Binding this site meant covering a patch of leucines and aromatic rings on neighboring helices while accommodating the glutamates and aspartates around it, whose charges are costly to bury without a partner. The target was a HEAT repeat domain-containing protein from Actinomadura, possibly a single domain of it, and the binder was an antibody Fv. Every structure and every effect on binding described here came from calculation, and none was measured.

Target sequence: MREHADAYAGELIGEFAAEADDGLRCLLLELIAEARAPEALGVFRDQLESPDESLRFWAVRGLEMLDSREAEQVLERAREDGWIA

Starting Fv: VH: EVQLVESGAEVKKPGASVKVSCKASGYTFRYYSIHWVRQAPGQRLEWMGWIFPRIGMPKYSQKFQDRVTITRDTSASTAYMELSSLRSEDTAIYYCARQDLISRRSGPFSYVTALEYWGQGTLVTVSS VL: QSALTQPASVSGSPGQSITISCTGTSSDVGRYNLISWFQQHPGKAPKLMLYDVSKRASGVSSRFSGSKSGNTASLTISGLQAEDEADYYCSSQQSVMVWVFGGGTKLTVL

Computed backbone of the complex, before any changes:
């Protein structure tokens, strides 16, 4: 893979799930967002409620970058529930 | 102490390939990304690409993406940069540098990156 | 190109202060504080001086300071010394993976 992180999305998601350090989790979530892989939707959705401002930021960006109907619905629900602006 | 030691100088002909190694020591290799940056004589620093050793994921500069391959060997704590179809303008010093993910920032960013540790540089000369 | 612009050269006398500018765009220098400065003496690898706009790397003299306003980052060296004569590069990240360097500034100490 020369151009995109999408071929690595599954590995990135797995590493994120196993990572305890918030700094490394934020880096991994940013890389997951760059992958633009639909399978990351659940990961982003779960992080919208994180107490960590940076994880919430990359969750929103990741959903925006997916640019799918499902991702838009997740964002709209999060706005209605007050998790994001 | 963190050290990055690169392979020795190389002389190549146009059309050949070169593979430069960067052996890391003094830290947990798989946790820190490695950048490759080159500098032709009298020219500016030029970013070539990056690798995340934890999973082996690379990213390349658009200028080099057709000719560069960046890899790693986790068991050897070593990163590699291979540049193919060499031309005379590829004559340069090739550096590896460790991306430090060392401090958290307030706000939306979770980290501050720095390139504090550099290899000594590998001179690659391409001549006919 | 137009990514990060630095003056080709600057000069100063021992004891004076000088400032080196690094101008980018609203999508790099103006967007994030992921700005670094490197010093490079002839034949040597670049040495990190500042990161995150203004934080000094380990062992770097407090004579080196950094700032940013709008799309321009600045490196200021006070109390110039002969050893400060070198090339200086700024850098900005557009993402965690993608770096851009300035064209470099040759500092001469007269």
């Amino acid at each position: 893979m020369r151009e995109h992180a999408d071929a690595y999305a599954g590995e990135l998601i797995g590493e994120f799930a196993a990572e305890a350090d918030d700094g490394l989790r934020c880096l991994l979530l940013e890389l997951i967002a760059e992958a633009r892989a639909p399978e990351a939707l659940g990961v982003f959705r779960d992080q919208l409620e994180s107490p960590d401002e940076s994880l919430r930021f990359w969750a929103v960006r990741g959903l925006e970058m997916l640019d799918s109907r499902e991702a838009e619905q997740v964002l709209e629900r999060a706005r209605e529930d007050g998790w994001i602006a | 102490e963190v050290q990055l030691v690169e392979s020795g100088a190389e002389v190549k002909k146009p059309g050949a390939s070169v593979k430069v190694s960067c052996k890391a020591s003094g830290y947990t290799f798989r946790y820190y990304s490695i950048h490759w940056v080159r500098q032709a004589p009298g020219q500016r620093l030029e970013w070539m690409g990056w690798i995340f050793p934890r999973i082996g994921m690379p990213k390349y500069s658009q200028k080099f993406q057709d000719r560069v391959t960046i890899t790693r060997d986790t068991s050897a704590s070593t990163a590699y940069m291979e540049l193919s179809s060499l031309r005379s303008e590829d004559t340069a010093i090739y550096y590896c540098a460790r991306q430090d993910l060392i401090s958290r920032r307030s706000g939306p960013f979770s980290y501050v990156t720095a390139l504090e540790y550099w290899g000594q540089g590998t001179l690659v000369t391409v001549s006919s | 190109q137009s990514a990060l612009t630095q003056p080709a050269s600057v000069s100063g006398s021992p004891g004076q202060s000088i400032t080196i500018s690094c101008t980018g765009t609203s999508s790099d220098v103006g967007r994030y504080n992921l700005i670094s400065w490197f010093q490079q003496h002839p034949g040597k690898a670049p040495k990190l001086m500042l990161y995150d706009v203004s934080k000094r790397a380990s062992g770097v003299s407090s004579r080196f300071s950094g700032s940013k306003s709008g799309n321009t980052a600045s490196l200021t060296i006070s109390g110039l010394q002969a050893e400060d004569e070198a090339d200086y590069y700024c850098s900005s990240q557009q993402s965690v993976m993608v770096w851009v360097f300035g064209g470099g500034t040759k500092l001469t100490v007269l």

Binder residues carry H: for the heavy chain or L: for the light, and target residues have no prefix. Numbering runs sequentially along each chain instead of following an antibody scheme.

In the starting model, CDR-H2 lay against Tyr8, Leu12, Leu28 and Leu31. CDR-H3 reached from Leu24 and Leu27 to Ser54 and Phe57, while CDR-L3 sat beside Glu30 and Glu34.

Round 1 tried proline in place of L:Ala57, a CDR-L2 residue with no lasting target contact. The predicted effect was neutral. Proline also stayed clear of the target, and the starting design remained the current lead.

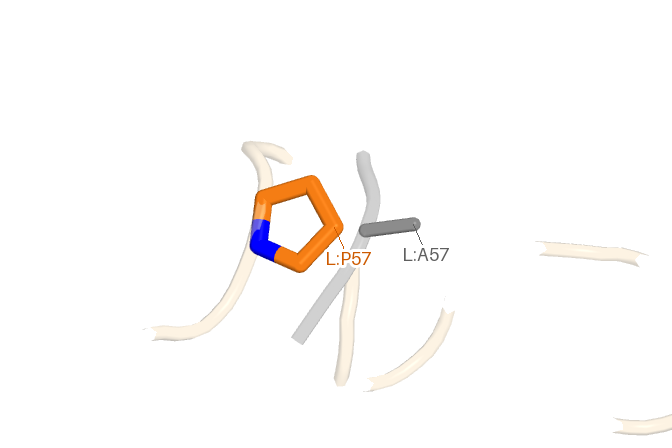
Proline in place of L:Ala57, with the old side chain gray and the new one orange; target residues, blue in close-ups, are too distant to appear here. Only one of the repeated predictions is pictured each time, with dashes for its possible hydrogen bonds; the text follows the consensus of the predictions, so the two can differ.

Round 2 combined isoleucine in place of H:Leu101, lysine in place of H:Arg105 and glycine in place of H:Ser110, all in CDR-H3, with glutamine in place of L:Trp99 in CDR-L3. The leucine had rested on Leu24 and Leu27, the serine had made a backbone hydrogen bond to Ser54, and the others had no consistent partner. The calculation favored this variant, and it became the current lead. Isoleucine kept Leu27, glycine kept the backbone bond, lysine grazed Asp22 and glutamine stayed off the target. Elsewhere, H:Lys59 gained a salt bridge to Glu3. Glycine may have let the loop settle more easily, but no replacement could be credited alone.

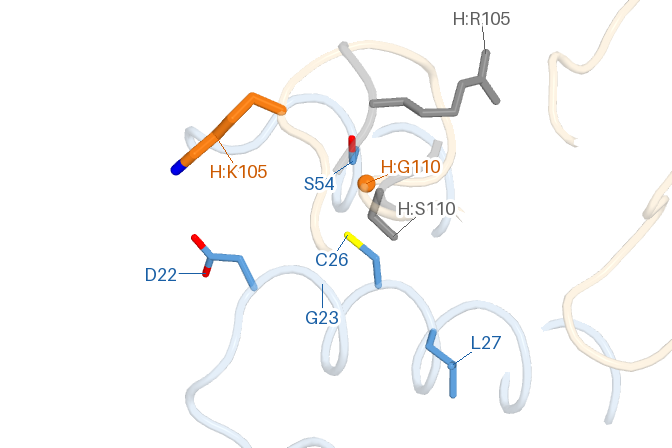
Glycine in place of H:Ser110 and lysine in place of H:Arg105, shown with Asp22, Leu27 and Ser54.

Round 3 put leucine in place of H:Gln99, at the base of CDR-H3 and without a stable target contact. The modelled interaction got stronger, so leucine was carried forward. It did not engage the target either, but H:Tyr111 now met Gly23, L:Met97 traded Glu34 for Leu27, and the H:Lys59 salt bridge disappeared. The benefit was presumably indirect, perhaps through better support of the binding loops.

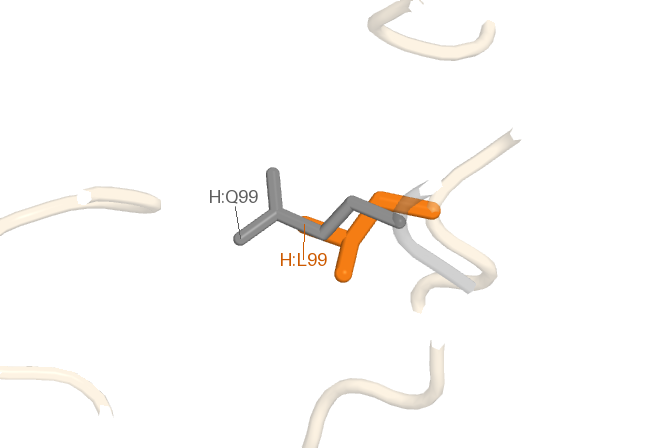
Leucine in place of H:Gln99, with no target residue near enough to draw.

Round 4 tested tyrosine in place of H:Phe109 and threonine in place of H:Tyr111, both in CDR-H3. In the current lead, H:Phe109 lay against Phe57 and Trp58, with a backbone hydrogen bond to the latter. H:Tyr111 covered Gly23, Cys26 and Leu27 and hydrogen-bonded to Glu30. The pair was far inferior by the score. H:Tyr109 retained the aromatic neighbors without the backbone bond, while threonine only brushed Gly23 and Cys26, and H:Ile101 slipped off Leu27. Threonine was probably too short to stand in for the ring and its hydroxyl.

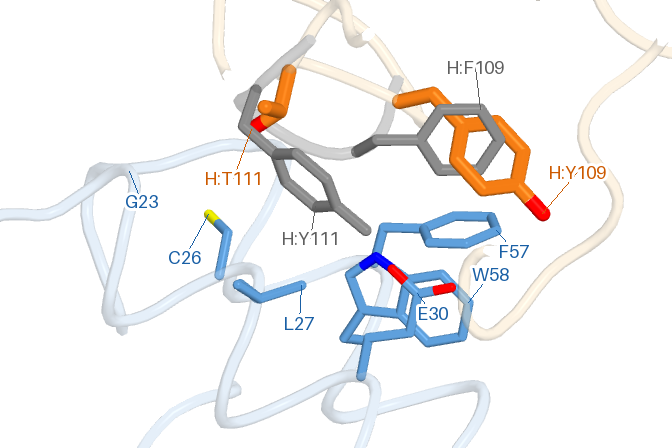
Tyrosine in place of H:Phe109 and threonine in place of H:Tyr111, with Gly23, Cys26, Leu27, Glu30, Phe57 and Trp58.

In round 5, CDR-H2 received tyrosine in place of H:Arg54 and phenylalanine in place of H:Ile55. The arginine had formed salt bridges with Glu15 and Glu19, and the isoleucine had nestled among Tyr8, Glu11 and Leu12. The predicted effect was strongly negative. The variant could not be placed reliably on the target, so lost charge pairing and crowding by the phenyl ring were only plausible explanations.

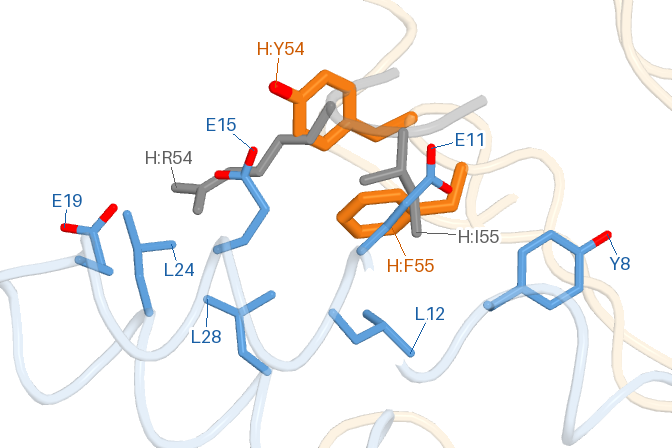
Tyrosine in place of H:Arg54 and phenylalanine in place of H:Ile55, with Tyr8, Glu11, Leu12, Glu15 and Glu19.

Round 6 involved only leucine in place of H:Ile55, against Tyr8, Glu11 and Leu12. The calculation disfavored it. Leucine kept those neighbors and added Glu15, so the contacts did not explain the decline. Isoleucine's branching near the backbone may have suited this loop better.

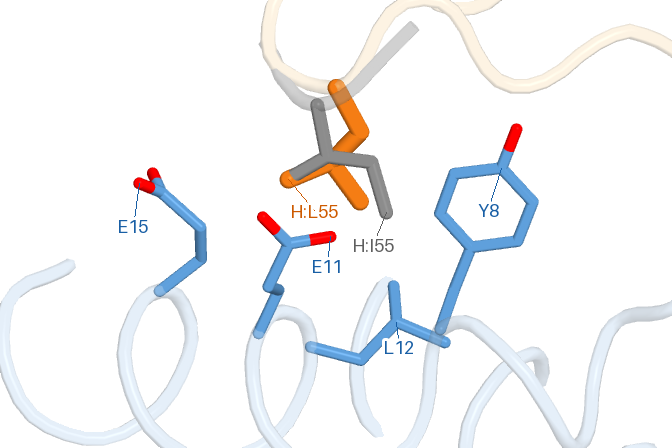
Leucine in place of H:Ile55, beside Tyr8, Glu11, Leu12 and Glu15.

Round 7 introduced aspartate in place of H:Met57 and glutamate in place of H:Phe109. The CDR-H2 methionine had touched Tyr8, Leu12 and Leu31, and the phenylalanine Phe57 and Trp58. The modelled interaction became much weaker, and no trustworthy binding arrangement emerged. Carboxylates were likely poor partners for nonpolar patches on an already acidic surface.

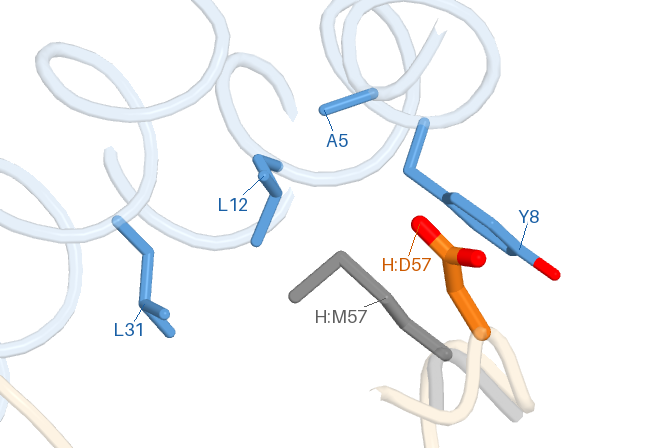
Aspartate in place of H:Met57, overlaid on the current lead's pose, with Ala5, Tyr8, Leu12 and Leu31.

Round 8 brought leucine in place of both H:Phe52 and H:Pro58, CDR-H2 residues that had contacted Leu28 and Tyr8 respectively. With them came tyrosine in place of the salt-bridging H:Arg54 and tryptophan in place of H:Phe109, beside Phe57 and Trp58. By the score, this combination was greatly inferior. Both leucines lost the original partners, tyrosine leaned on Glu15 without pairing its charge, and tryptophan held only Trp58. The cost may have been spread across these losses.

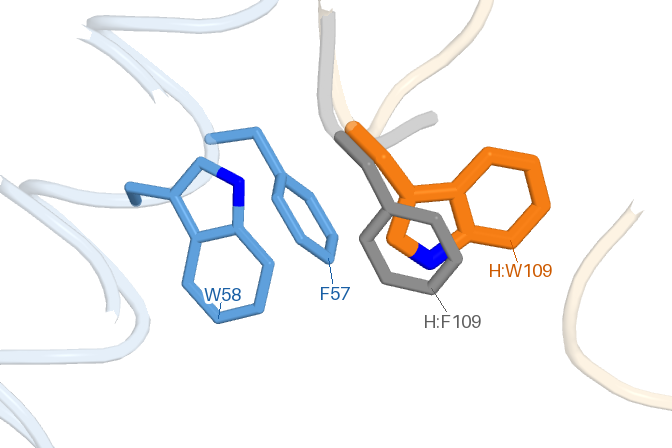
Tryptophan in place of H:Phe109, with Phe57 and Trp58.

Round 9 paired glycine in place of H:Ile55 with arginine in place of H:Tyr111. The old residues had covered the Tyr8 and Leu27 regions respectively, the tyrosine also bonding to Glu30. The calculation heavily disfavored the variant and left its position uncertain. Arginine could in principle have paired with Glu30, but the loss of nonpolar packing probably mattered more.

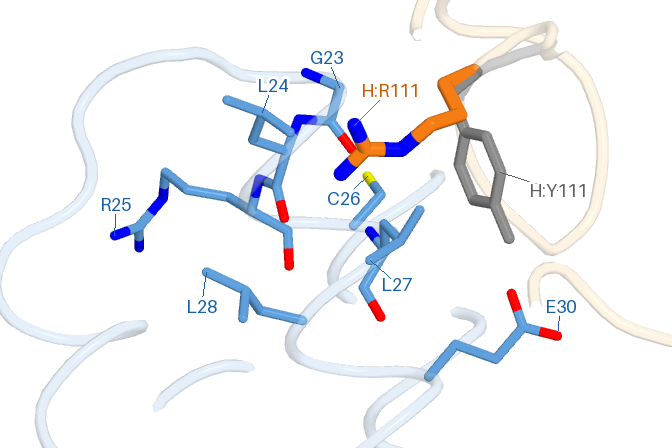
Arginine in place of H:Tyr111, superimposed on the current lead's pose, with Gly23, Cys26, Leu27 and Glu30.

Round 10 put glycine in place of H:Phe52, threonine in place of H:Ser103, leucine in place of H:Phe109 and proline in place of L:Ser95. H:Phe52 had met Leu28, and H:Phe109 had met Phe57 and Trp58. H:Ser103 in CDR-H3 had hydrogen-bonded to Asp21 and the Gly23 backbone, while L:Ser95 in CDR-L3 had skimmed Glu30 and Glu34. A large negative effect was predicted. Without a dependable model of the complex, the removal of the aromatic rings was a reasonable suspect but no more.

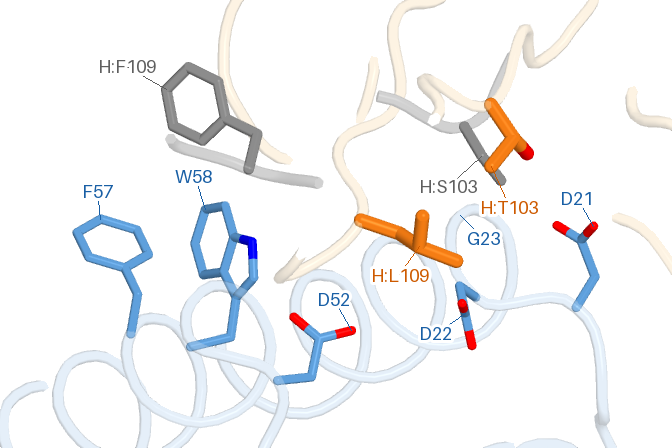
Leucine in place of H:Phe109 and threonine in place of H:Ser103, overlaid on the current lead's pose, with Asp21, Gly23, Phe57 and Trp58.

Round 11 tried isoleucine in place of H:Gly56, a CDR-H2 residue just within reach of Tyr8, and tyrosine in place of H:Phe109, against Phe57 and Trp58. The modelled interaction weakened sharply. Isoleucine made only glancing contacts, and H:Phe52 left Leu28. Tyrosine gained a hydrogen bond to Glu30 but gave up Phe57 and the backbone bond to Trp58. Its hydroxyl may have drawn the ring aside, or the added bulk may have distorted CDR-H2.

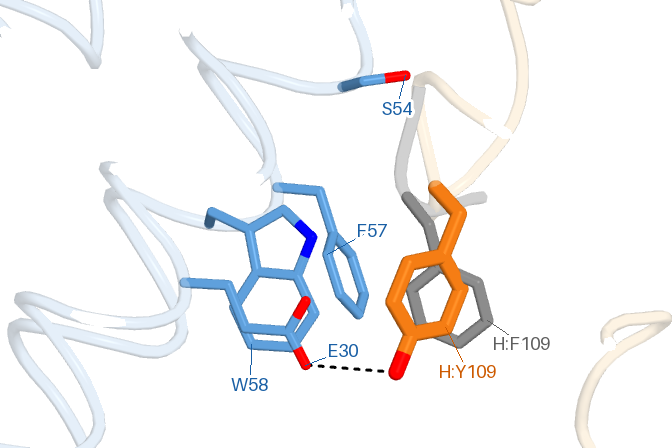
Tyrosine in place of H:Phe109, among Glu30, Ser54, Phe57 and Trp58.

Round 12 used phenylalanine in place of H:Trp50, the CDR-H2 neighbor of Leu31, and tryptophan in place of H:Tyr111, which had spanned Gly23, Cys26, Leu27 and Glu30. The result was markedly inferior by the score. The smaller ring no longer reached Leu31. H:Trp111 bonded to the Gly23 backbone but lost Leu27 and Glu30, and H:Ser103 lost its hydrogen bonds. Aromatic character alone was apparently insufficient at one or both positions.

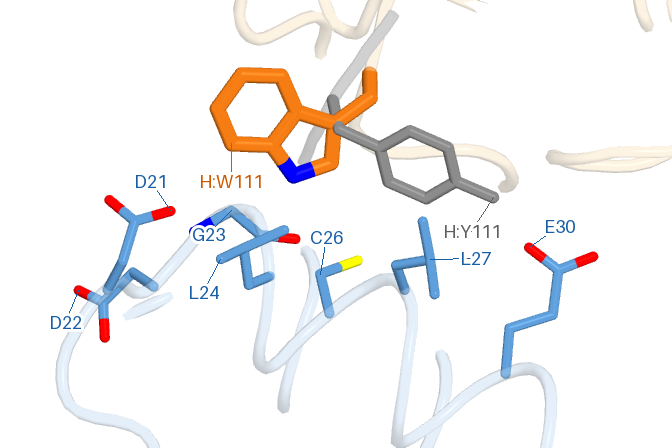
Tryptophan in place of H:Tyr111, with Asp21, Gly23, Cys26, Leu27 and Glu30.

Round 13 set phenylalanine in place of H:Met57, against Tyr8, Leu12 and Leu31, and asparagine in place of H:Tyr111, along the helix bearing Leu27 and Glu30. These were strongly disfavored by the calculation. Phenylalanine exchanged Leu12 for Ala5, asparagine held only Gly23, and H:Ile101 and H:Ser103 lost contacts. As in round 12, a new salt bridge from H:Arg104 to Asp52 seemingly could not offset the losses.

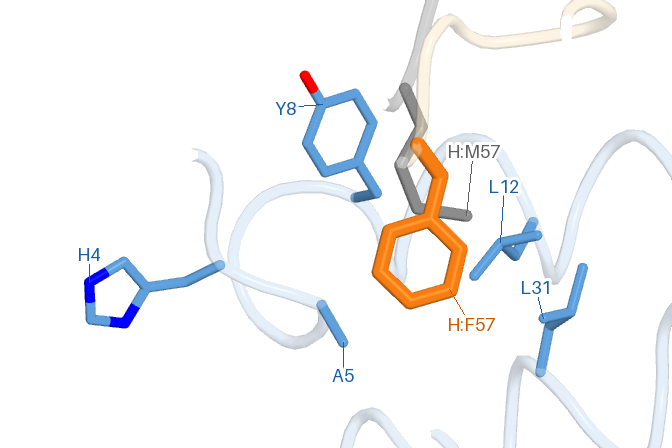
Phenylalanine in place of H:Met57, with Ala5, Tyr8, Leu12 and Leu31.

Round 14 combined phenylalanine in place of H:Ser33, a CDR-H1 residue with no regular target partner, and alanine in place of L:Val96, which had pressed on Glu30, Leu31 and Glu34 from CDR-L3. This variant was superior by the score and became the current lead. The new ring lay across Leu27 and Leu31, while alanine gave up valine's packing and made a backbone hydrogen bond to Glu30. Fuller burial of the leucines was a likely benefit, although neither replacement was tested separately.

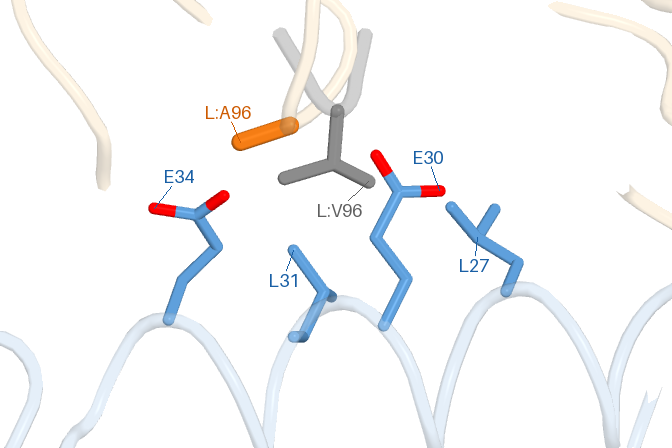
Alanine in place of L:Val96, with Leu27, Glu30, Leu31 and Glu34.

Round 15 tested tyrosine in place of H:Arg54, still paired with Glu15 and Glu19, and tryptophan in place of H:Met57, now against Ala5, Tyr8 and Leu12. The modelled interaction got far weaker. The salt bridges vanished, and although tryptophan reached Leu31, both H:Trp50 and L:Met97 lost it. The larger ring may have merely displaced existing packing.

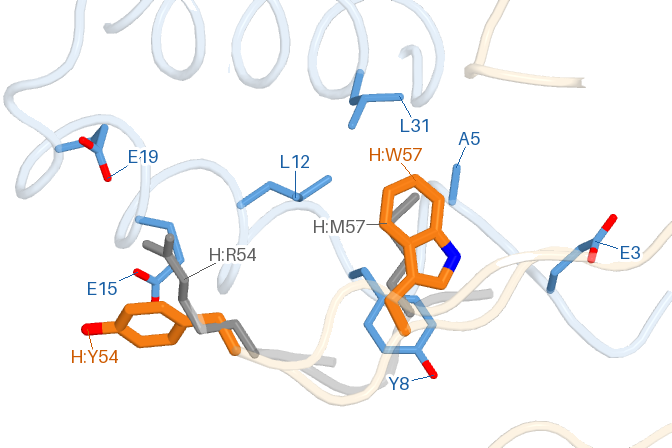
Tryptophan in place of H:Met57 and tyrosine in place of H:Arg54, with Tyr8, Leu12, Glu15, Glu19 and Leu31.

The best design overall came from round 14 and also carried the replacements of rounds 2 and 3. It was far superior to the start by the score, and its confidently predicted interface included a salt bridge between H:Lys105 and Asp22.

Final Fv: VH: EVQLVESGAEVKKPGASVKVSCKASGYTFRYYFIHWVRQAPGQRLEWMGWIFPRIGMPKYSQKFQDRVTITRDTSASTAYMELSSLRSEDTAIYYCARLDIISRKSGPFGYVTALEYWGQGTLVTVSS VL: QSALTQPASVSGSPGQSITISCTGTSSDVGRYNLISWFQQHPGKAPKLMLYDVSKRASGVSSRFSGSKSGNTASLTISGLQAEDEADYYCSSQQSAMVQVFGGGTKLTVL

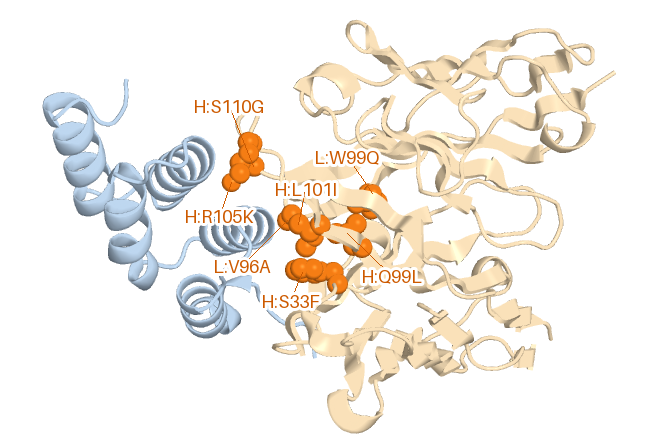
The final complex, with the target pale blue, the binder pale orange and side chains that differ from the start as orange spheres.

Taken together, the predictions favored closely fitted nonpolar cover with polar partners at its edge. H:Phe33, H:Trp50, H:Phe52, H:Ile101 and L:Met97 covered the central leucines, while the branched H:Ile55 and flexible H:Met57 fitted Tyr8 and Leu12. Phenylalanine was preferred at H:109 for Phe57 and Trp58, and tyrosine at H:111, where no modelled alternative kept both Leu27 and Glu30. Positive side chains at H:54 and H:105 met the acidic rim, and backbone hydrogen bonds held Ser54 and Glu30. Leucine at H:99, away from the target, was the only gain isolated to one replacement.

The predictions disfavored variants that put acids against the nonpolar patches, removed the charge of H:Arg54, enlarged residues H:55 to H:57, or resized the established aromatic rings. Most of those warnings rested on combined replacements, but even leucine alone in place of H:Ile55 weakened the modelled interaction, suggesting that this site needed the fitting shape as well as a nonpolar side chain.